Biochemist: The target is the PEP-CTERM protein-sorting domain-containing protein from Rubrivivax pictus.

Target sequence: MAVQAGTQTFEVKANANSLATTARDAVPLNTGITLNLGDALAISATGLWDGGGCGIFDANGTTCYGNDPITGINYFSLIGKIGADALADNTWFKVGTSYSGVAASAGTLYLAFLDTDSFNNSGFVTASVTAVPEAASWALMLAGLAGVTAVRQVRRRQRA

Starting binder sequence: VNDSDSKLYDRHIIHLQFKIDFLKKLLKDETDDDVKKFLESNIDNLEDRKKTAEAAKASGKSAEKYKEEAPKSSKGKPKSLADVL

In silico complex, binder last:
């Protein structure tokens, strides 16, 4: 707890932050969060967005359609990528409403709405992102162990 | 077009087909004439967008150039099928 990284929040807009090829200014959201290989990454997302067609969904996306052929992820999901924001890249991962993982590469975290036709999309999800450096994760584990040991020593003295 | 461009076009075309198929299922069961006309209009629009994307792919236009020629994100609230569904 002593070395916990702060949580940052982002509005990921279904219109502006999609992978669409039909909206010239649609681009993945650059969070500005830089990760190194091995860093812990946690993301949670709330809110609803609308990609058109079969309704309004949360960050887990729709089941009305099949999946995106590039990523295998269901449409209208919140997705993430660490590194370059290439549109045709199959390294996007599903975030959904809850994601926990370890960075498999170094780079900036991008977030997006998985849609290909977004010019008339509306709404957003709010993503809460926590990134913990690998070294800080080890420090937290060591601090926790030391705290348990200290408590056991105090308890032994008090029993006497 | 290169492999990357082909995937981007196919992603879009396949998604449009999913939307078309979904609306056709709704149209099959619909009984209100005004709603049927609205669904038919949206299906026709989606079919036209699909044909445009297919033509762009066939012409060799890169996916990047296709995106650059697209309109900017909507500033107004268009009437969309999502507003009806």
């Amino acid at each position: 707890m002593a070395v916990q990284a702060g949580t940052q929040t982002f509005e990921v807009k279904a219109n502006a932050n999609s992978l669409a090829t039909t909206a010239r200014d649609a681009v993945p959201l650059n969070t500005g969060i830089t990760l190194n290989l091995g860093d812990a990454l946690a993301i949670s997302a709330t809110g609803l967005w609308d990609g058109g067609g079969c309704g309004i969904f949360d960050a887990n996306g729709t089941t009305c359609y099949g999946n995106d052929p590039i990523t295998g992820i269901n449409y209208f999901s919140l997705i993430g990528k660490i590194g370059a924001d290439a549109l045709a890249d199959n390294t996007w991962f599903k975030v959904g409403t809850s994601y926990s993982g370890v960075a498999a590469s170094a780079g900036t975290l991008y977030l997006a709405f998985l849609d290909t036709d977004s010019f008339n999309n509306s709404g957003f999800v709010t993503a809460s992102v926590t990134a913990v450096p690998e070294a800080a994760s080890w420090a937290l584990m060591l601090a926790g162990l030391a705290g348990v040991t200290a408590v056991r020593q105090v308890r032994r003295r008090q029993r006497a | 077009v290169n492999d990357s461009d082909s995937k981007l076009y196919d992603r879009h075309i396949i998604h449009l087909q999913f939307k078309i198929d979904f609306l056709k299922k709704l149209l099959k069961d619909e009984t209100d004439d005004d709603v049927k006309k609205f669904l038919e209009s949206n299906i026709d629009n989606l079919e036209d967008r699909k044909k445009t994307a297919e033509a762009a792919k066939a012409s060799g236009k890169s996916a990047e150039k296709y995106k650059e020629e697209a309109p900017k994100s909507s500033k107004g609230k268009p009437k969309s099928l999502a507003d009806v569904l």

Structural biologist: All structures and binding effects here come from computation, not measurement.

Biochemist: What is the expected binding outcome of changing the binder's H to A at position 12 and L to V at 85?

Structural biologist: Probably unchanged binding, so the starting design remains the incumbent. H12, in the first helix, lies against target T22, T116 and D117 and hydrogen-bonds to T116. Alanine only grazes T21 and T116, and V85 loses a faint touch on target G53. Binder K19 gains a salt bridge to target D115, which may compensate.

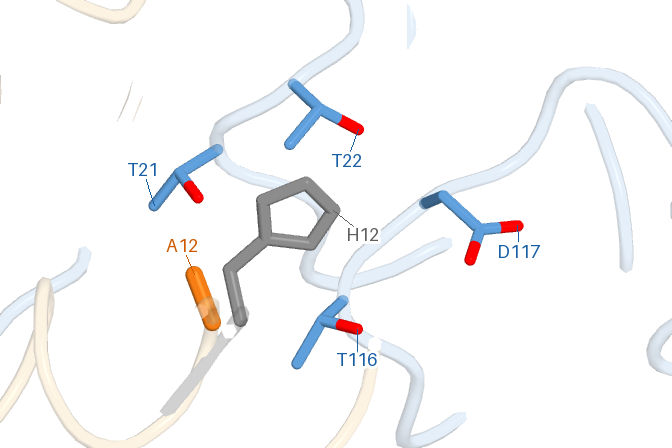
H to A at binder position 12, with the old side chain gray, the new one orange, and target T21, T22, T116 and D117 blue. Only one of the repeated predictions is pictured each time, with dashes for its possible hydrogen bonds; the discussion ignores those that don't recur across predictions.

Biochemist: How is the favourability of binding affected by R to Y at position 11, F to L at 22, P to N at 71 and L to R at 85?

Structural biologist: It is predicted to go down, and the incumbent stays. No reliable binding arrangement emerges. Binder R11 pairs with target D68 and hydrogen-bonds to the backbone of Y75 and L87. Tyrosine cannot supply that positive charge, a plausible cause, though the other substitutions may contribute.

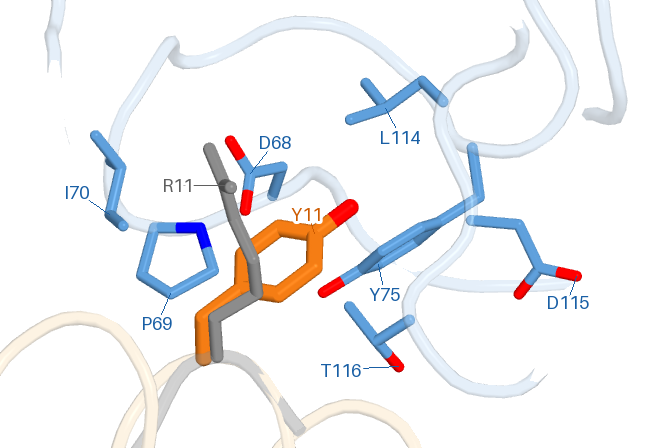
R to Y at position 11, laid onto the earlier design's pose, near target D68, P69, I70 and Y75.

Biochemist: Is binding gained or reduced with F to Y at position 22, A to I at 63, K to R at 67 and P to V at 78?

Structural biologist: Gained, by prediction, and this mutant becomes the incumbent. In the third helix, K67 hydrogen-bonds to the backbone of target A20 and A26. Arginine, with its broader array of donors, also reaches the backbone of T21 and A23. I63 rests on target T21, which alanine did not steadily reach. Y22 keeps phenylalanine's contacts, and V78 only brushes the target. A firmer hold on this loop seems the likeliest reason, but no substitution is isolated.

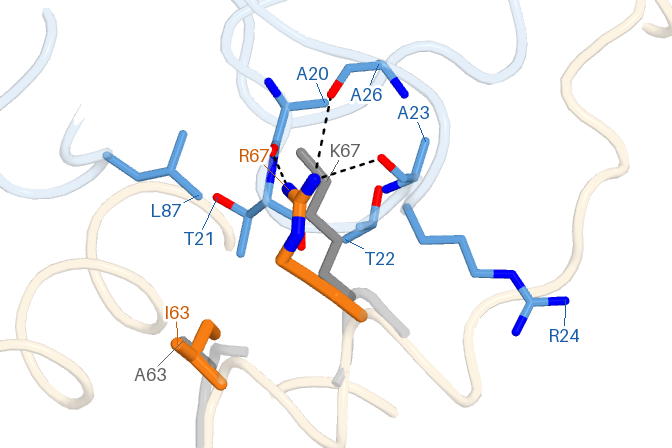
K to R at position 67 and A to I at 63, beside target A20, T21, A23, R24 and A26.

Biochemist: What should we expect from H to G at position 15, F to L at 18, K to S at 72 and S to L at 74?

Structural biologist: Probably much diminished binding, so the incumbent holds. The mutant cannot be placed with confidence. Binder H15 and F18 both lean on target Y65 and Y75, so shrinking them together may empty the middle of the interface. Glycine also tends to loosen helices. The two loop substitutions could share the blame.

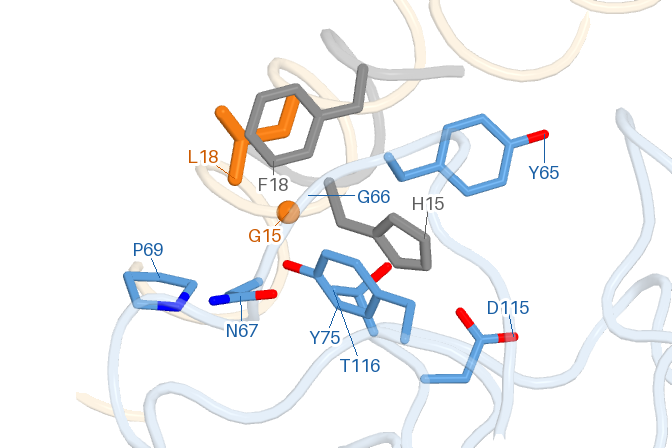
H to G at position 15 and F to L at 18, near target Y65, Y75, D115 and T116.

Biochemist: How does favourability respond to F to L at position 18 and L to I at 46?

Structural biologist: The modelled favourability goes down, and neither is kept. Binder F18 spans target Y65, G66 and Y75, whereas leucine reaches only Y65. Position 46, in the second helix, loses just a glancing contact with target F119, so the missing aromatic ring is the stronger suspect.

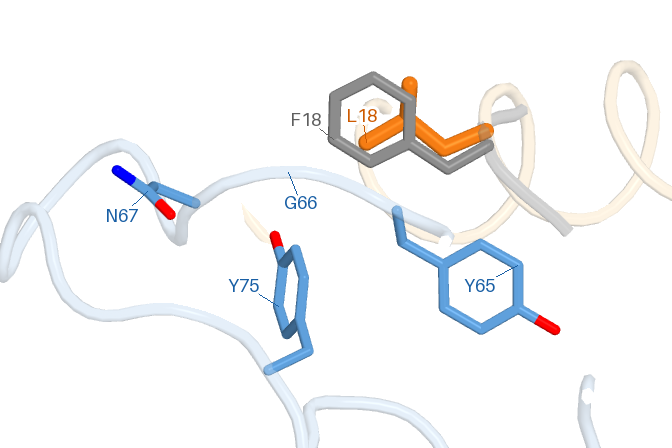
F to L at position 18, beside target Y65, G66 and Y75.

Biochemist: Do we gain or lose binding with S to P at position 4, K to R at 7, L to E at 8 and F to N at 18?

Structural biologist: We are predicted to lose it, leaving the incumbent in place. New hydrogen bonds do form: R7 to the backbone of target A88, E8 to T21, and N18 to the backbone of Y65. But position 8 gives up its hydrophobic contact with target L87, 18 leaves Y75, and P4 no longer brushes A88. The polar gains apparently cannot repay the lost packing.

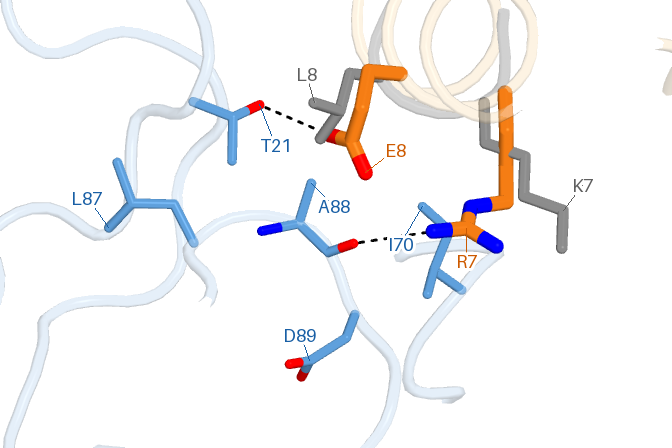
L to E at position 8 and K to R at 7, near target T21, I70, L87 and A88.

Biochemist: What outcome is expected from F to P at position 18 and Y to F at 22?

Structural biologist: Probably diminished binding, so both are dropped. Proline touches target Y65 but not G66 or Y75, and it lacks the backbone NH that a helix needs. F22 keeps target C54 but shifts from C64 and Y65 to G53, perhaps because the helix is disturbed.

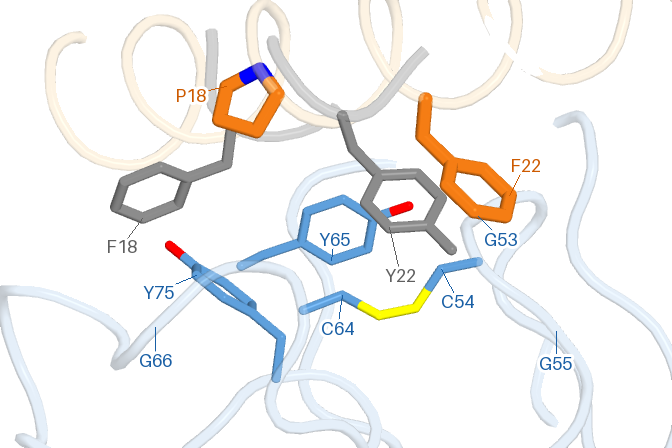
Y to F at position 22 and F to P at 18, near target G53, C54, Y65 and Y75.

Biochemist: What happens to favourability with R to M at position 67 and S to F at 74?

Structural biologist: It goes down sharply in the prediction, and the incumbent stays. There is no trustworthy model of this complex. Methionine cannot donate the hydrogen bonds that binder R67 makes to the backbone of the target's loop from A20 to A26. Phenylalanine might also crowd target F119, where the small S74 sits.

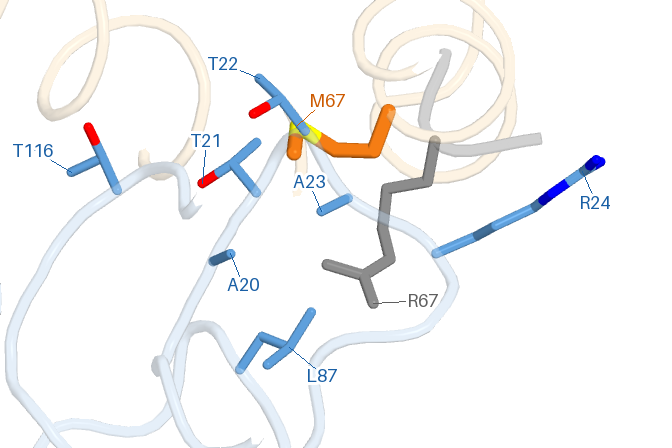
R to M at position 67, laid onto the earlier design's pose, near target A20, T21, A23 and R24.

Biochemist: Is binding gained or reduced with S to I at position 4 and G to L at 76?

Structural biologist: Neither; it is predicted to be about the same, and the incumbent is retained. I4 settles against target A88, which serine only grazed, and L76 reaches target F119, where glycine had no stable contact. Extra hydrophobic contact at these edges seems to add little.

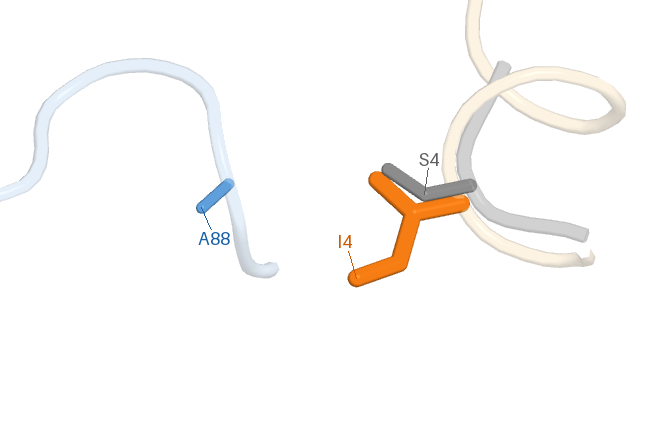
S to I at position 4, beside target A88.

Biochemist: What is the likely effect of F to L at position 18 and S to V at 74?

Structural biologist: Probably diminished binding, so neither carries forward. V74 stays against target F119 and adds a hydrogen bond between their backbones, but L18 again loses target G66 and Y75. The same setback with a different accompanying substitution strengthens the case for the ring at 18.

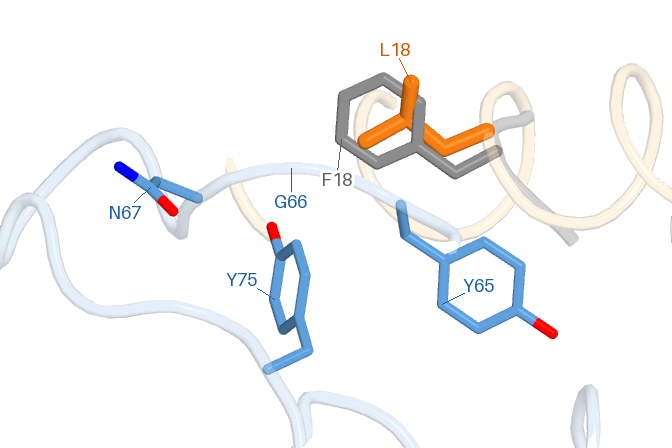
F to L at position 18, with target Y65, G66, N67 and Y75.

Biochemist: How is favourability affected by H to V at position 15 and A to Q at 70?

Structural biologist: The computed favourability goes up greatly, making this the new incumbent. Binder H15 hydrogen-bonds to target D115 and T116 and lies against Y65, Y75 and F76. Valine keeps only Y75, while Q70 touches target T22 just as alanine did. Nearby, binder L8 gains contact with target I70, L16 with D117, and K19 with F76. Perhaps a compact hydrophobic residue lets the helix seat better without burying a polar ring, though the contacts alone don't explain so large a change.

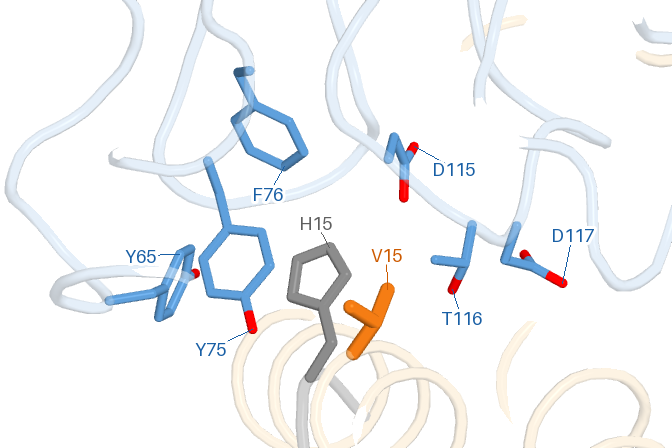
H to V at position 15, among target Y65, Y75, F76, D115 and T116.

Biochemist: Is binding gained or reduced with S to L at position 4 and V to H at 15?

Structural biologist: Greatly reduced, by prediction, so V15 stays. Histidine recovers its hydrogen bonds to target D115 and T116, but binder L8 leaves target I70, H12 leaves T21, and L16 leaves D117. L4 adds contact with target A88, much as isoleucine did without apparent harm. Since Q70 is still present, this points to valine as the main source of the preceding gain.

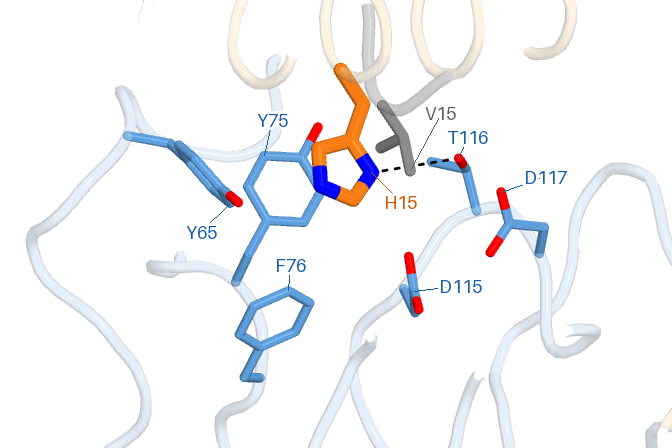
V to H at position 15, among target Y75, F76, D115, T116 and D117.

Biochemist: What do we expect of R to D at position 11, Y to A at 22, I to V at 63 and L to I at 81?

Structural biologist: Probably far weaker binding, and the incumbent holds. No dependable pose is found. Aspartate would put a negative charge where binder R11 pairs with target D68, and alanine removes the ring lying on target G52, G53 and C54. Either could matter, as could the subtler substitutions facing target T21 and G52.

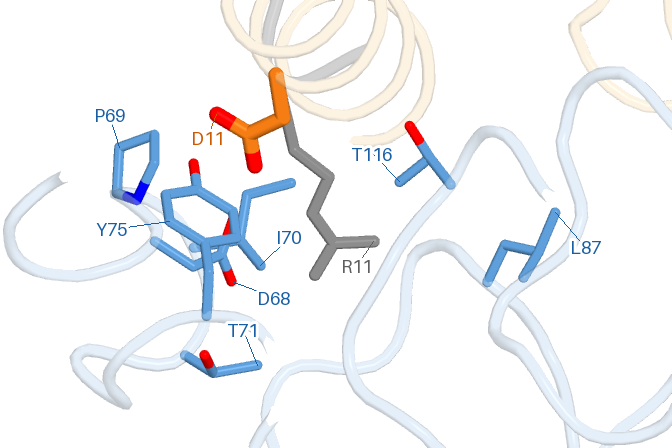
R to D at position 11, laid onto the earlier design's pose, near target D68, P69 and I70.

Biochemist: Which way does favourability move with K to N at position 19, R to L at 49, R to A at 67 and S to L at 74?

Structural biologist: Steeply down, as modelled, and none is kept. The mutant's placement is uncertain. It removes the charges pairing binder K19 with target D115 and binder R49 with target D117, along with R67's hold on the target backbone and S74's side-chain hydrogen bond to target D25. Their individual costs cannot be separated.

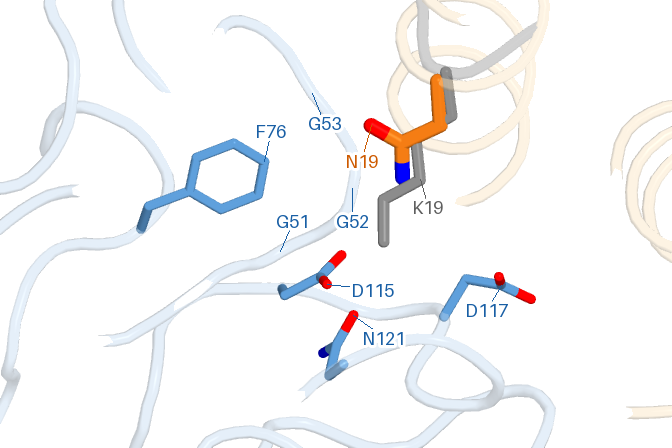
K to N at position 19, laid onto the earlier design's pose, near target G51, F76, D115 and D117.

Biochemist: Is binding gained or reduced with H to M at position 12 and D to N at 32?

Structural biologist: Much reduced, in the prediction, so the incumbent stays. M12 keeps target T21 and T22 but loses T116 and D117, and binder R11 and I63 lose packing too. Position 32 has no stable target contact either way. Alanine at 12 was tolerated in the starting design, so the lost hydrogen bond to T116 is an incomplete explanation. Methionine may fit poorly, or histidine may matter more alongside V15.

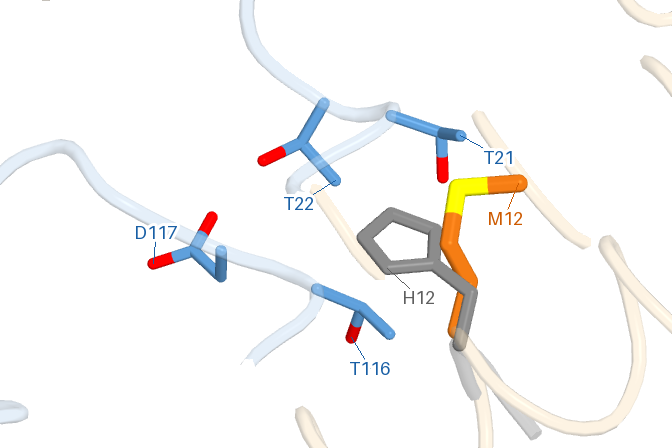
H to M at position 12, beside target T21, T22, T116 and D117.

Biochemist: Which design comes out best overall?

Structural biologist: The one carrying V15, Y22, I63, R67, Q70 and V78. It is predicted to bind far better than the start, with a confidently modelled interface.

Final binder sequence: VNDSDSKLYDRHIIVLQFKIDYLKKLLKDETDDDVKKFLESNIDNLEDRKKTAEAAKASGKSIEKYREEQPKSSKGKVKSLADVL

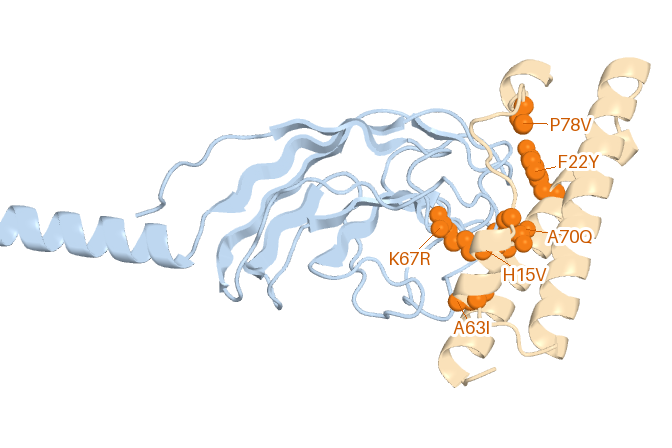
The final complex, with the target pale blue, the binder pale orange, and side chains that differ from the start as orange spheres.

Biochemist: What does this target want from a binder?

Structural biologist: Along the binder's first helix, the predictions favor a compact hydrophobic residue at 15 against target Y75, an aromatic ring at 18 against Y65 and Y75, and another at 22 over G52 to C54. Histidine at 12 is the safer choice beside target T116. Positive side chains at 11, 19 and 49 complement target D68, D115 and D117. Arginine at 67 suits the exposed backbone of the target's A20 to A26 loop, with isoleucine at 63 against T21 and serines at 73 and 74 hydrogen-bonding to D25.

The evidence is strongest for positions 15 and 18, though every substitution came with others. The predictions argue against histidine at 15, replacing the ring at 18, removing the charge at 11 or the donors at 67, and trading hydrophobic packing for extra hydrogen bonds.